Q: Which surface of the flagellar basal body rod protein FlgB does this 70-residue minibinder cover?
Target: MNIGLDKTFGLLENMLDVSSLRHKVVANNIANVNTPGYKKMVVNFEGELEKAIQSSSQKNFNKFEPKVVISEDVVDGTLRNDGNTVDMEKEVATLLKNTGFYKIYSQLLAKKFDLVKAAIDGSKG
Starting binder: DYELRRLKLIRKSLKDMIRILKLLKKVLEDDGDDDDAEEVEEAIDMLDDLVDETSDQIDEEEEAIEREND

The two are predicted to dock like this:
Amino acid sequence: MNIGLDKTFGLLENMLDVSSLRHKVVANNIANVNTPGYKKMVVNFEGELEKAIQSSSQKNFNKFEPKVVISEDVVDGTLRNDGNTVDMEKEVATLLKNTGFYKIYSQLLAKKFDLVKAAIDGSKG
Amino acid sequence: DYELRRLKLIRKSLKDMIRILKLLKKVLEDDGDDDDAEEVEEAIDMLDDLVDETSDQIDEEEEAIEREND
Repeated sequence: MNIGLDKTFGLLENMLDVSSLRHKVVANNIANVNTPGYKKMVVNFEGELEKAIQSSSQKNFNKFEPKVVISEDVVDGTLRNDGNTVDMEKEVATLLKNTGFYKIYSQLLAKKFDLVKAAIDGSKG
Repeated sequence: DYELRRLKLIRKSLKDMIRILKLLKKVLEDDGDDDDAEEVEEAIDMLDDLVDETSDQIDEEEEAIEREND
């Protein structure tokens, strides 16, 4: 059994990195909720992950890169008079969702590290 | 209604999490990481419970609004 090099370890690290990036992007959107003309930014990752799985290709998912794009998502909300596209309630919901993902990915990675630590310590036998 | 909109956004977020975790679970199973896939399934089950709880709160809020409109 390959303790520290399984294929999904890289995917989990990438998903954790995506979560950290999305947290920063959402924080920047919130910081600019009152900036006239500001267009919110989003991280596009989960849609690309779904496409890769649907293609049935046996790809290395740990190389899958998140994309940060300027949002043109006017469908979810009314444009503000100042041209700002930030919807505070949606940003808060995204932050909550992202925090939940971060916790799950962190817990899975911590479990993998605990298995490596136990193997190294040898004392848990 | 502000509270109803808030509850529906939370429920949508929970359902989005479940969808992504199901994709992760499939990848883990396909790569032979069955223990990690089972861990993700447990998280999905917890989120399903939260979706049910949030749906109950949405139903209660909709009923309260209906009574006020009568």

A: It covers a mostly helical surface, where hydrophobic target residues such as Leu11, Leu12, Ile53, Phe101, Ile104 and Leu108 lie among charged ones such as Glu50, Glu89, Lys97 and Lys112. The binder's first helix makes most of the contacts, with help from a loop and the second helix. All structures and binding effects here are computed predictions, not measurements.

Q: With the starting binder as the working design, what does Leu28His do?

A: Predicted affinity decreases. Leu28, late in the first helix, rests against target Thr8, and a polar ring may fit there less well. The candidate cannot be placed reliably on the target, so its new contacts are unknown.

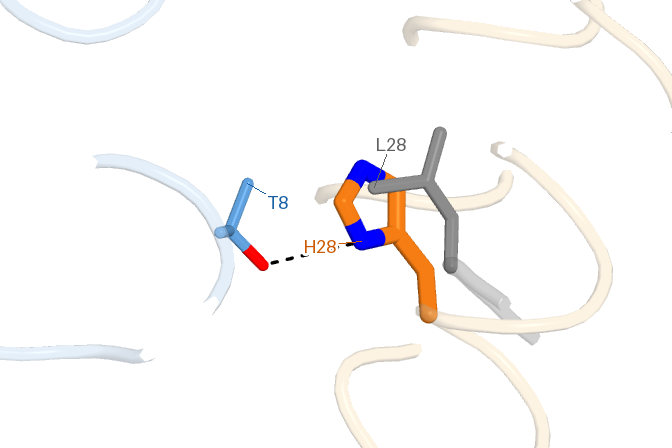
Leu28His beside target Thr8, with the old side chain gray, the new one orange and the target's residues blue. The close-ups each come from a single predicted structure, whose polar contacts are dashed; the text follows the consensus of the predictions, so the two can differ.

Q: What about Ser13Asn + Arg19Tyr + Leu24Ala, all in the first helix?

A: This candidate is predicted to bind worse. In the working design, Ser13 touches target Lys97, Arg19 forms a salt bridge with target Glu50, and Leu24 meets target Leu11 and Leu12. Losing a charge and hydrophobic bulk could both hurt, but there is no dependable structure to check.

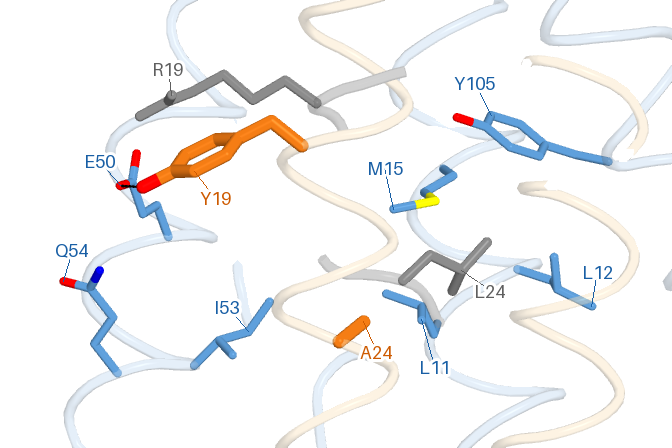
Leu24Ala and Arg19Tyr among target residues including Leu11, Leu12 and Glu50.

Q: And Leu21Trp + Leu23Trp + Asp36Tyr?

A: Predicted affinity falls. Leu21 normally lies against target Phe101 and Ile104, Leu23 lies against target Glu50 and Ile53, and Asp36 pairs with target Lys112. The large rings may crowd the interface, though their placement is uncertain and no single swap can be blamed.

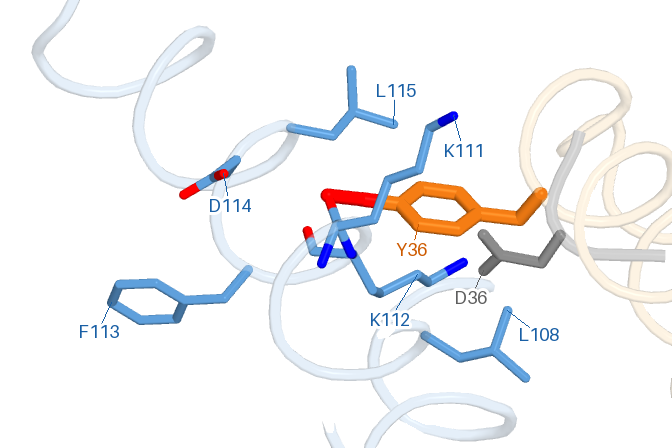
Asp36Tyr with target residues including Leu108, Lys111 and Lys112.

Q: How does Asp16Gly + Arg19Lys fare?

A: It scores below the working design. The original residues form salt bridges with target Lys97 and Glu50, respectively. Lysine keeps its position's charge, while glycine removes one and can loosen a helix. That is only a possible cause, since the modelled complex is unreliable.

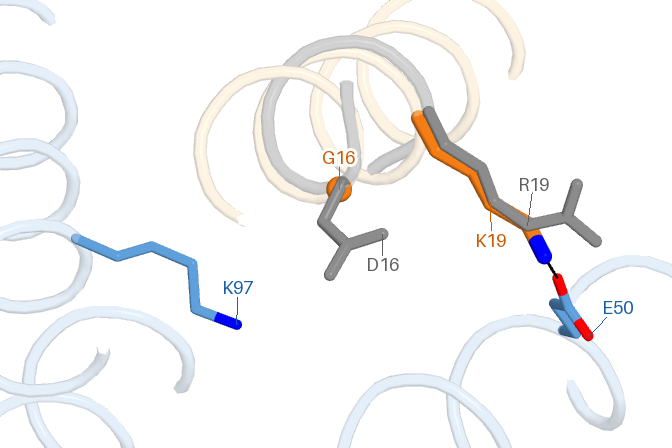
Asp16Gly and Arg19Lys with target Glu50 and Lys97.

Q: What happens with Tyr2Arg, at the start of the first helix?

A: Predicted affinity is about unchanged. Tyrosine only grazes target Glu89, whereas arginine forms a salt bridge with it. Elsewhere, binder Glu39 loses contact with target Leu108. The swap is not kept.

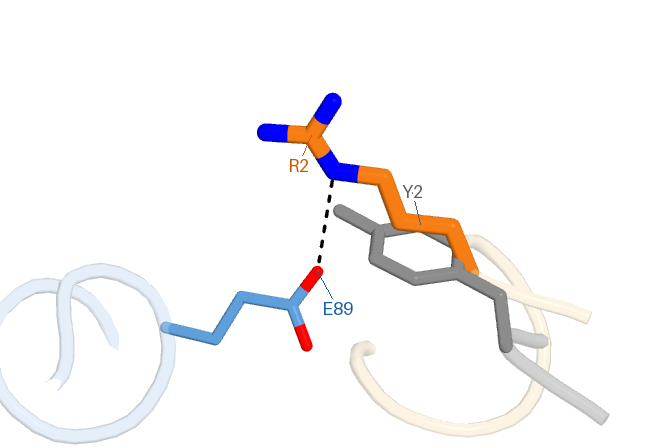
Tyr2Arg beside target Glu89.

Q: And Leu21Glu?

A: It is predicted to bind worse. Leucine suits the nonpolar side chains of target Phe101 and Ile104, and burying a carboxylate there is probably costly. No trustworthy arrangement emerges for the glutamate version.

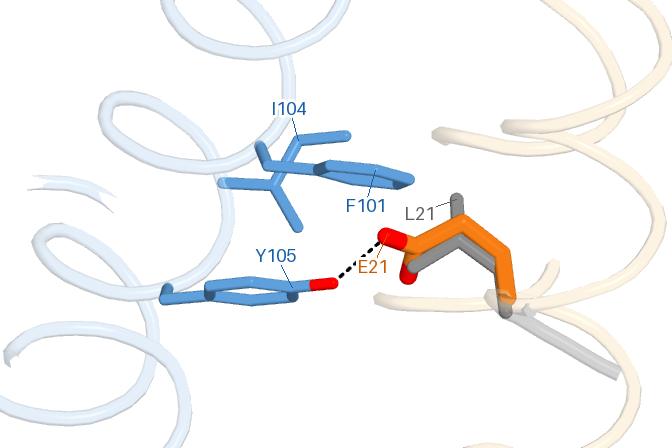
Leu21Glu with target Phe101, Ile104 and Tyr105.

Q: What does Tyr2Asn + Leu24Arg do?

A: Predicted affinity decreases. Tyr2 has little contact to lose, whereas Leu24 sits against target Leu11 and Leu12, an unlikely home for a charge. That makes arginine the suspect, but the swaps come together and their new contacts are unresolved.

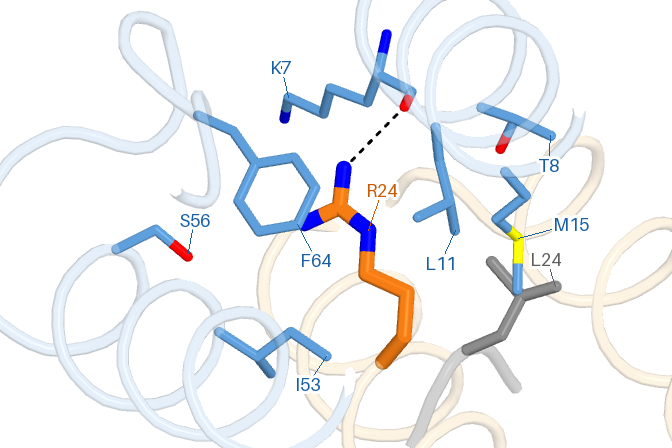
Leu24Arg among target residues including Thr8, Leu11 and Met15.

Q: How about Asp36Thr, in the second helix?

A: Predicted affinity increases, and this becomes the working design. Aspartate pairs with target Lys112 but also sits near the negative target Asp6. Neutral threonine just brushes target Leu12, Leu108 and Lys112. Relief from repulsion may outweigh losing both the salt bridge and binder Glu39's contact with target Leu108.

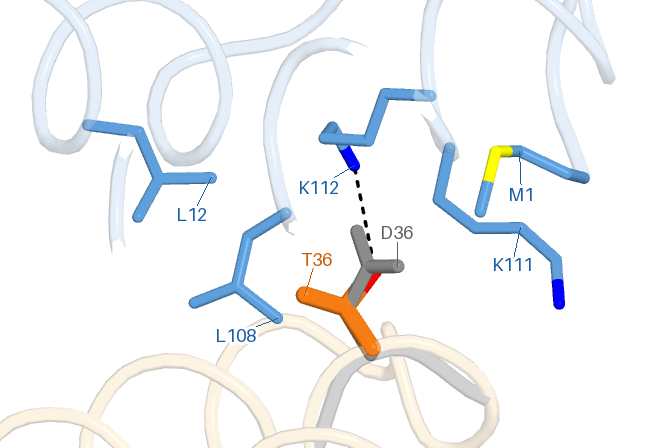
Asp36Thr with target residues including Leu12, Leu108 and Lys112.

Q: What does the nearby Glu39Asn do?

A: It scores about level with the working design and is not kept. A salt bridge with target Lys111 becomes simple contact with the same lysine, suggesting that this charge pair is dispensable.

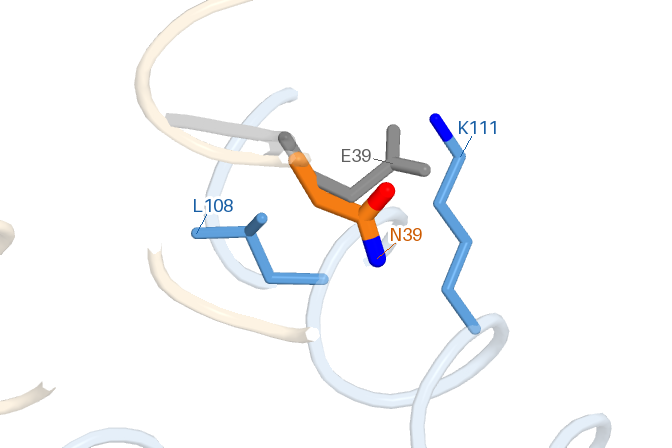
Glu39Asn with target Leu108 and Lys111.

Q: And Leu9Ala, in the first helix?

A: Predicted affinity falls. Leucine lies along target Glu89 and Lys90, whose side chains offer nonpolar stretches despite their charged tips. Alanine makes no consistent contact, and binder Arg5 loses its salt bridge with target Asp87, though also its unfavorable closeness to target Lys90. Leucine seems to steady this end in this design.

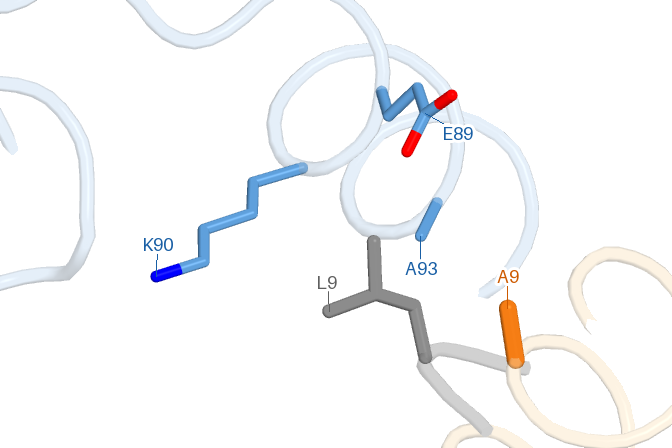
Leu9Ala with target Glu89, Lys90 and Ala93.

Q: What comes of Leu23Ile?

A: It is predicted to bind about equally well. Isoleucine keeps the contacts with target Glu50 and Ile53 and also reaches target Leu49. Either hydrophobic shape appears acceptable, and leucine stays.

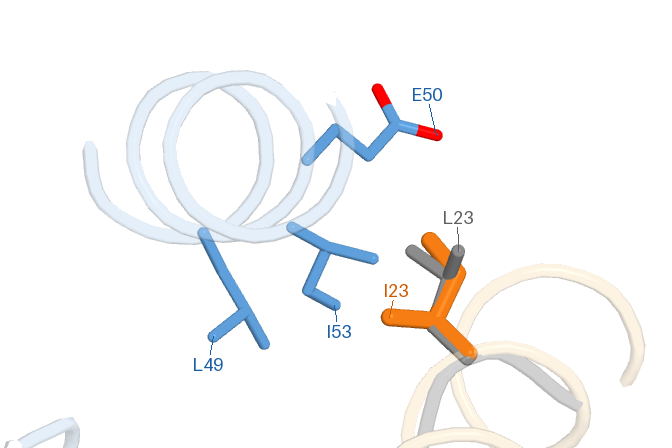
Leu23Ile with target Leu49, Glu50 and Ile53.

Q: And Met17Leu, midway along the first helix?

A: It scores below the working design. Both side chains touch target Lys97, Gly100 and Phe101, so the local contacts do not explain it. Branched leucine may shift the helix, since binder Leu21 loses target Phe101 and binder Leu24 loses target Met15.

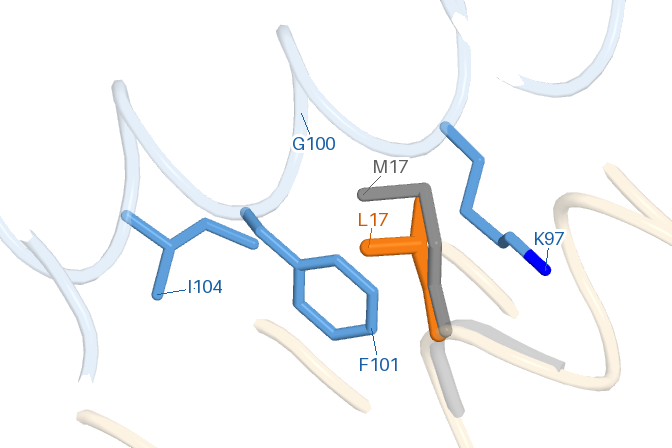
Met17Leu with target Lys97, Gly100, Phe101 and Ile104.

Q: What about Asp35Phe + Arg67Ala, both in the second helix?

A: Predicted affinity holds roughly steady, and neither swap is kept. Phenylalanine reaches target Leu115 where aspartate has no lasting contact, while position 67 stays off the interface. Binder Leu23 loses target Ile53, which may offset the gain.

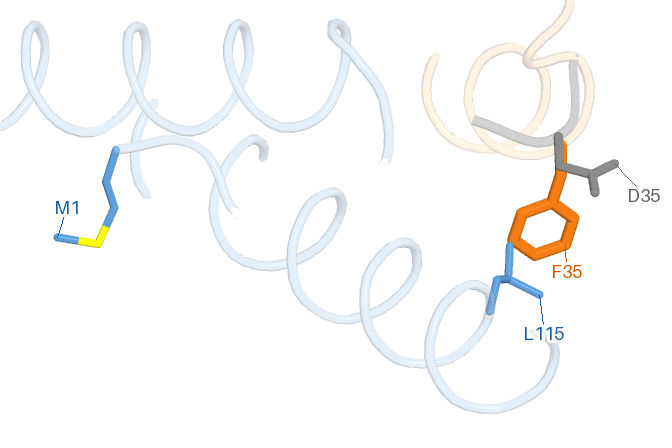
Asp35Phe with target Met1 and Leu115.

Q: How does Tyr2Arg + Ser13Ala + Asp35Phe fare?

A: Predicted affinity rises, and all three join the working design. Arg2 turns a contact with target Glu89 into a salt bridge, and Phe35 meets target Leu115. Ala13 gives up serine's hydrogen bond to the backbone of target Ala93 but still touches target Lys97, while binder Ile10 gains target Leu96. Small, helix-favoring alanine may allow a closer fit. The other two swaps bring no clear gain in earlier candidates, but Ser13Ala never appears alone, so the credit belongs to the combination.

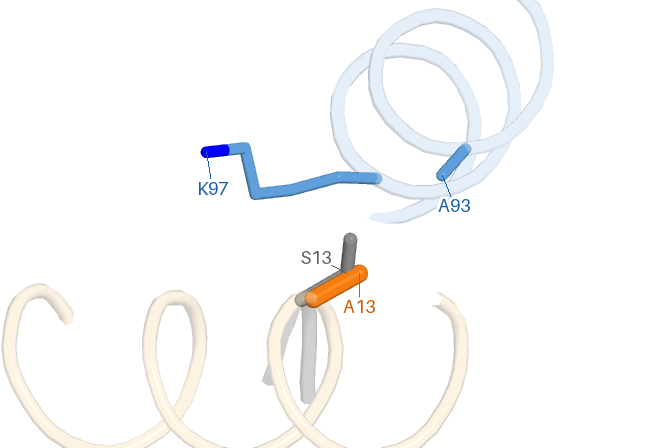
Ser13Ala with target Ala93 and Lys97.

Q: What about Leu14Phe + Leu47Val, one in each helix?

A: This candidate is predicted to bind better and becomes the working design. Neither leucine has a regular partner on the target. Phe14 now rests on target Leu96, Val47 skims target Ile104, and binder Ala13 gains contact with target Ala93. The larger ring plausibly extends the hydrophobic interface, although the two effects cannot be separated.

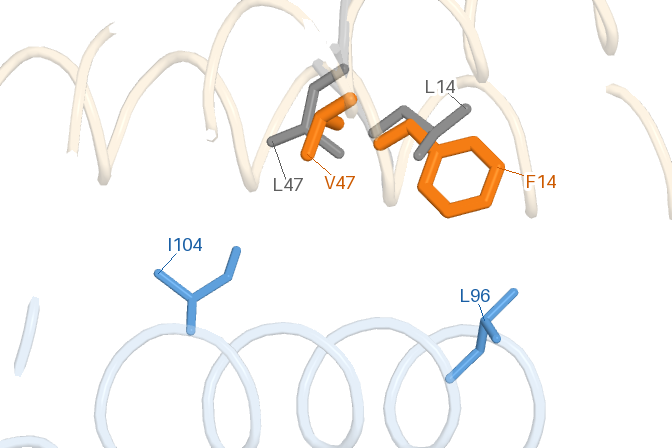
Leu14Phe and Leu47Val with target Leu96 and Ile104.

Q: And Leu23Ile + Asp31Met + Asp48Lys?

A: Predicted affinity barely moves, so the working design stands. Ile23 trades target Ile53 for target Leu49, and position 48 remains out of contact. Met31 touches target Lys7 and Phe61, shedding both aspartate's salt bridge with that lysine and its repulsion from target Asp6, changes that may cancel.

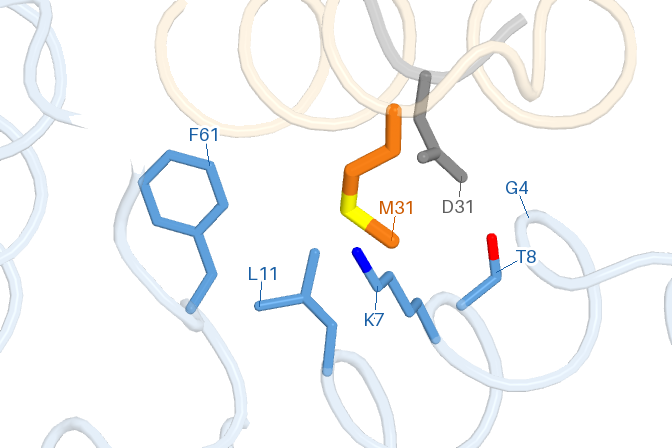
Asp31Met with target residues including Lys7, Thr8 and Phe61.

Q: What does Leu9Met + Met17Tyr + Arg19Met do?

A: Predicted affinity falls sharply. The swaps replace Leu9 against target Glu89 and Lys90, Met17 against target Lys97, Gly100 and Phe101, and Arg19 paired with target Glu50. Tyrosine may be too bulky and methionine cannot form the salt bridge, but the candidate's position is too uncertain to assign a cause.

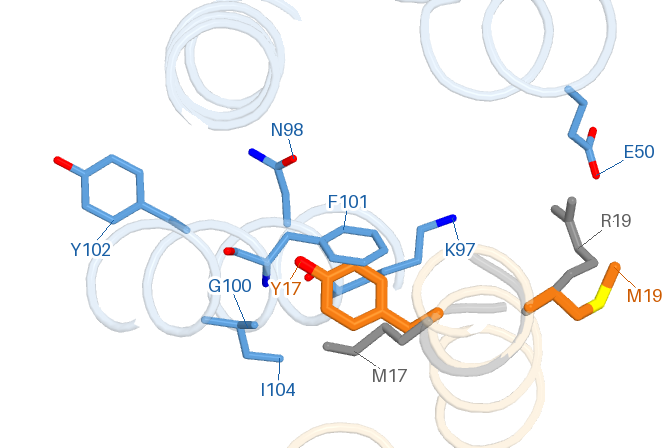
Met17Tyr and Arg19Met laid onto the earlier design's pose, with target residues including Glu50, Lys97, Gly100 and Phe101.

Q: How about Asp31Met + Glu39Asn?

A: It scores on a par with the working design and is set aside. Met31 again touches target Lys7 without aspartate's attraction or repulsion, and Asn39 keeps contact with target Lys111. Binder Glu42 gains a salt bridge with Lys111, while binder Leu24 and Val27 lose target Leu12 and Leu11, respectively, perhaps an even trade.

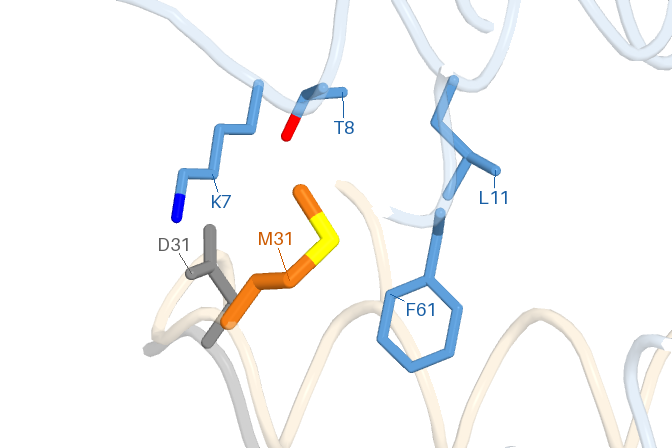
Asp31Met with target Lys7, Thr8, Leu11 and Phe61.

Q: And Leu9Ala + Val27Ile + Glu39Asn?

A: Predicted affinity is essentially the same, and none is kept. Ile27 retains valine's contacts with target Leu11, Ile53 and Phe61 and adds target Leu49, while Asn39 stays on target Lys111. Ala9 only grazes target Glu89 and Ala93, and binder Arg5 again loses target Asp87. The accompanying swaps, or those adopted since, may make up for the earlier cost of Leu9Ala.

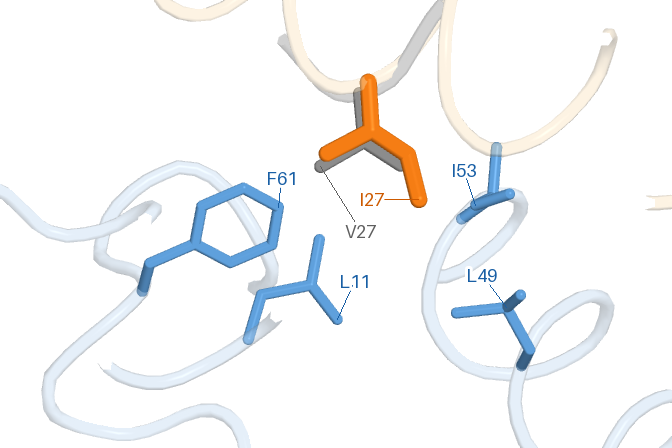
Val27Ile with target Leu11, Leu49, Ile53 and Phe61.

Q: Which design comes out best overall?

A: The one carrying Tyr2Arg + Ser13Ala + Leu14Phe + Asp35Phe + Asp36Thr + Leu47Val. It is predicted to bind far better than the start, with a confidently modelled interface.
Final binder: DRELRRLKLIRKAFKDMIRILKLLKKVLEDDGDDFTAEEVEEAIDMVDDLVDETSDQIDEEEEAIEREND

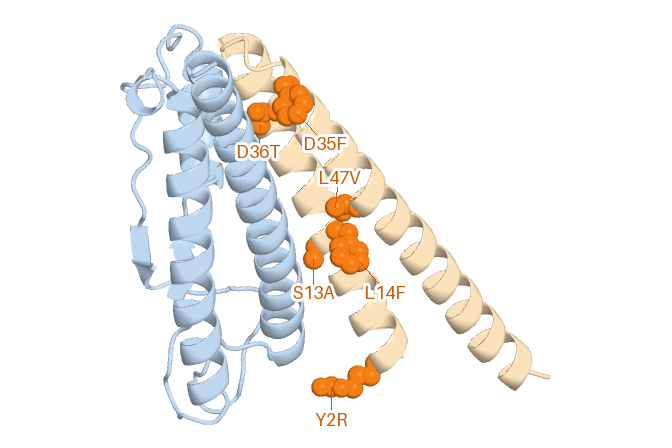
The whole final complex, with the target pale blue, the binder pale orange and the side chains that differ from the start as orange spheres.

Q: What does this target want from a binder?

A: The predictions favor a hydrophobic face on the binder's first helix: Met17 over target Gly100 and Phe101, Leu21 against target Phe101 and Ile104, Leu24 by target Leu12 and Met15, and aliphatic side chains at 23 and 27 near target Ile53. Around that face, the best design sets Arg2, Arg5 and Leu9 by target Glu89, and pairs Asp16 with target Lys97 and Arg19 with target Glu50.

They also favor neutral threonine over aspartate at binder position 36, near target Asp6. Two sets help as groups: Arg2 with a small Ala13 and an aromatic Phe35 on target Leu115, and Val47 with an aromatic Phe14 on target Leu96. Binder positions 31 and 39 appear tolerant.

The predictions argue against glutamate at binder position 21, histidine at 28, leucine at 17 and an uncompensated alanine at 9. Less certainly, because those swaps come in groups, they discourage large rings at 17, 21 and 23, a tiny or charged residue at 24, and giving up the salt bridges at 16 and 19.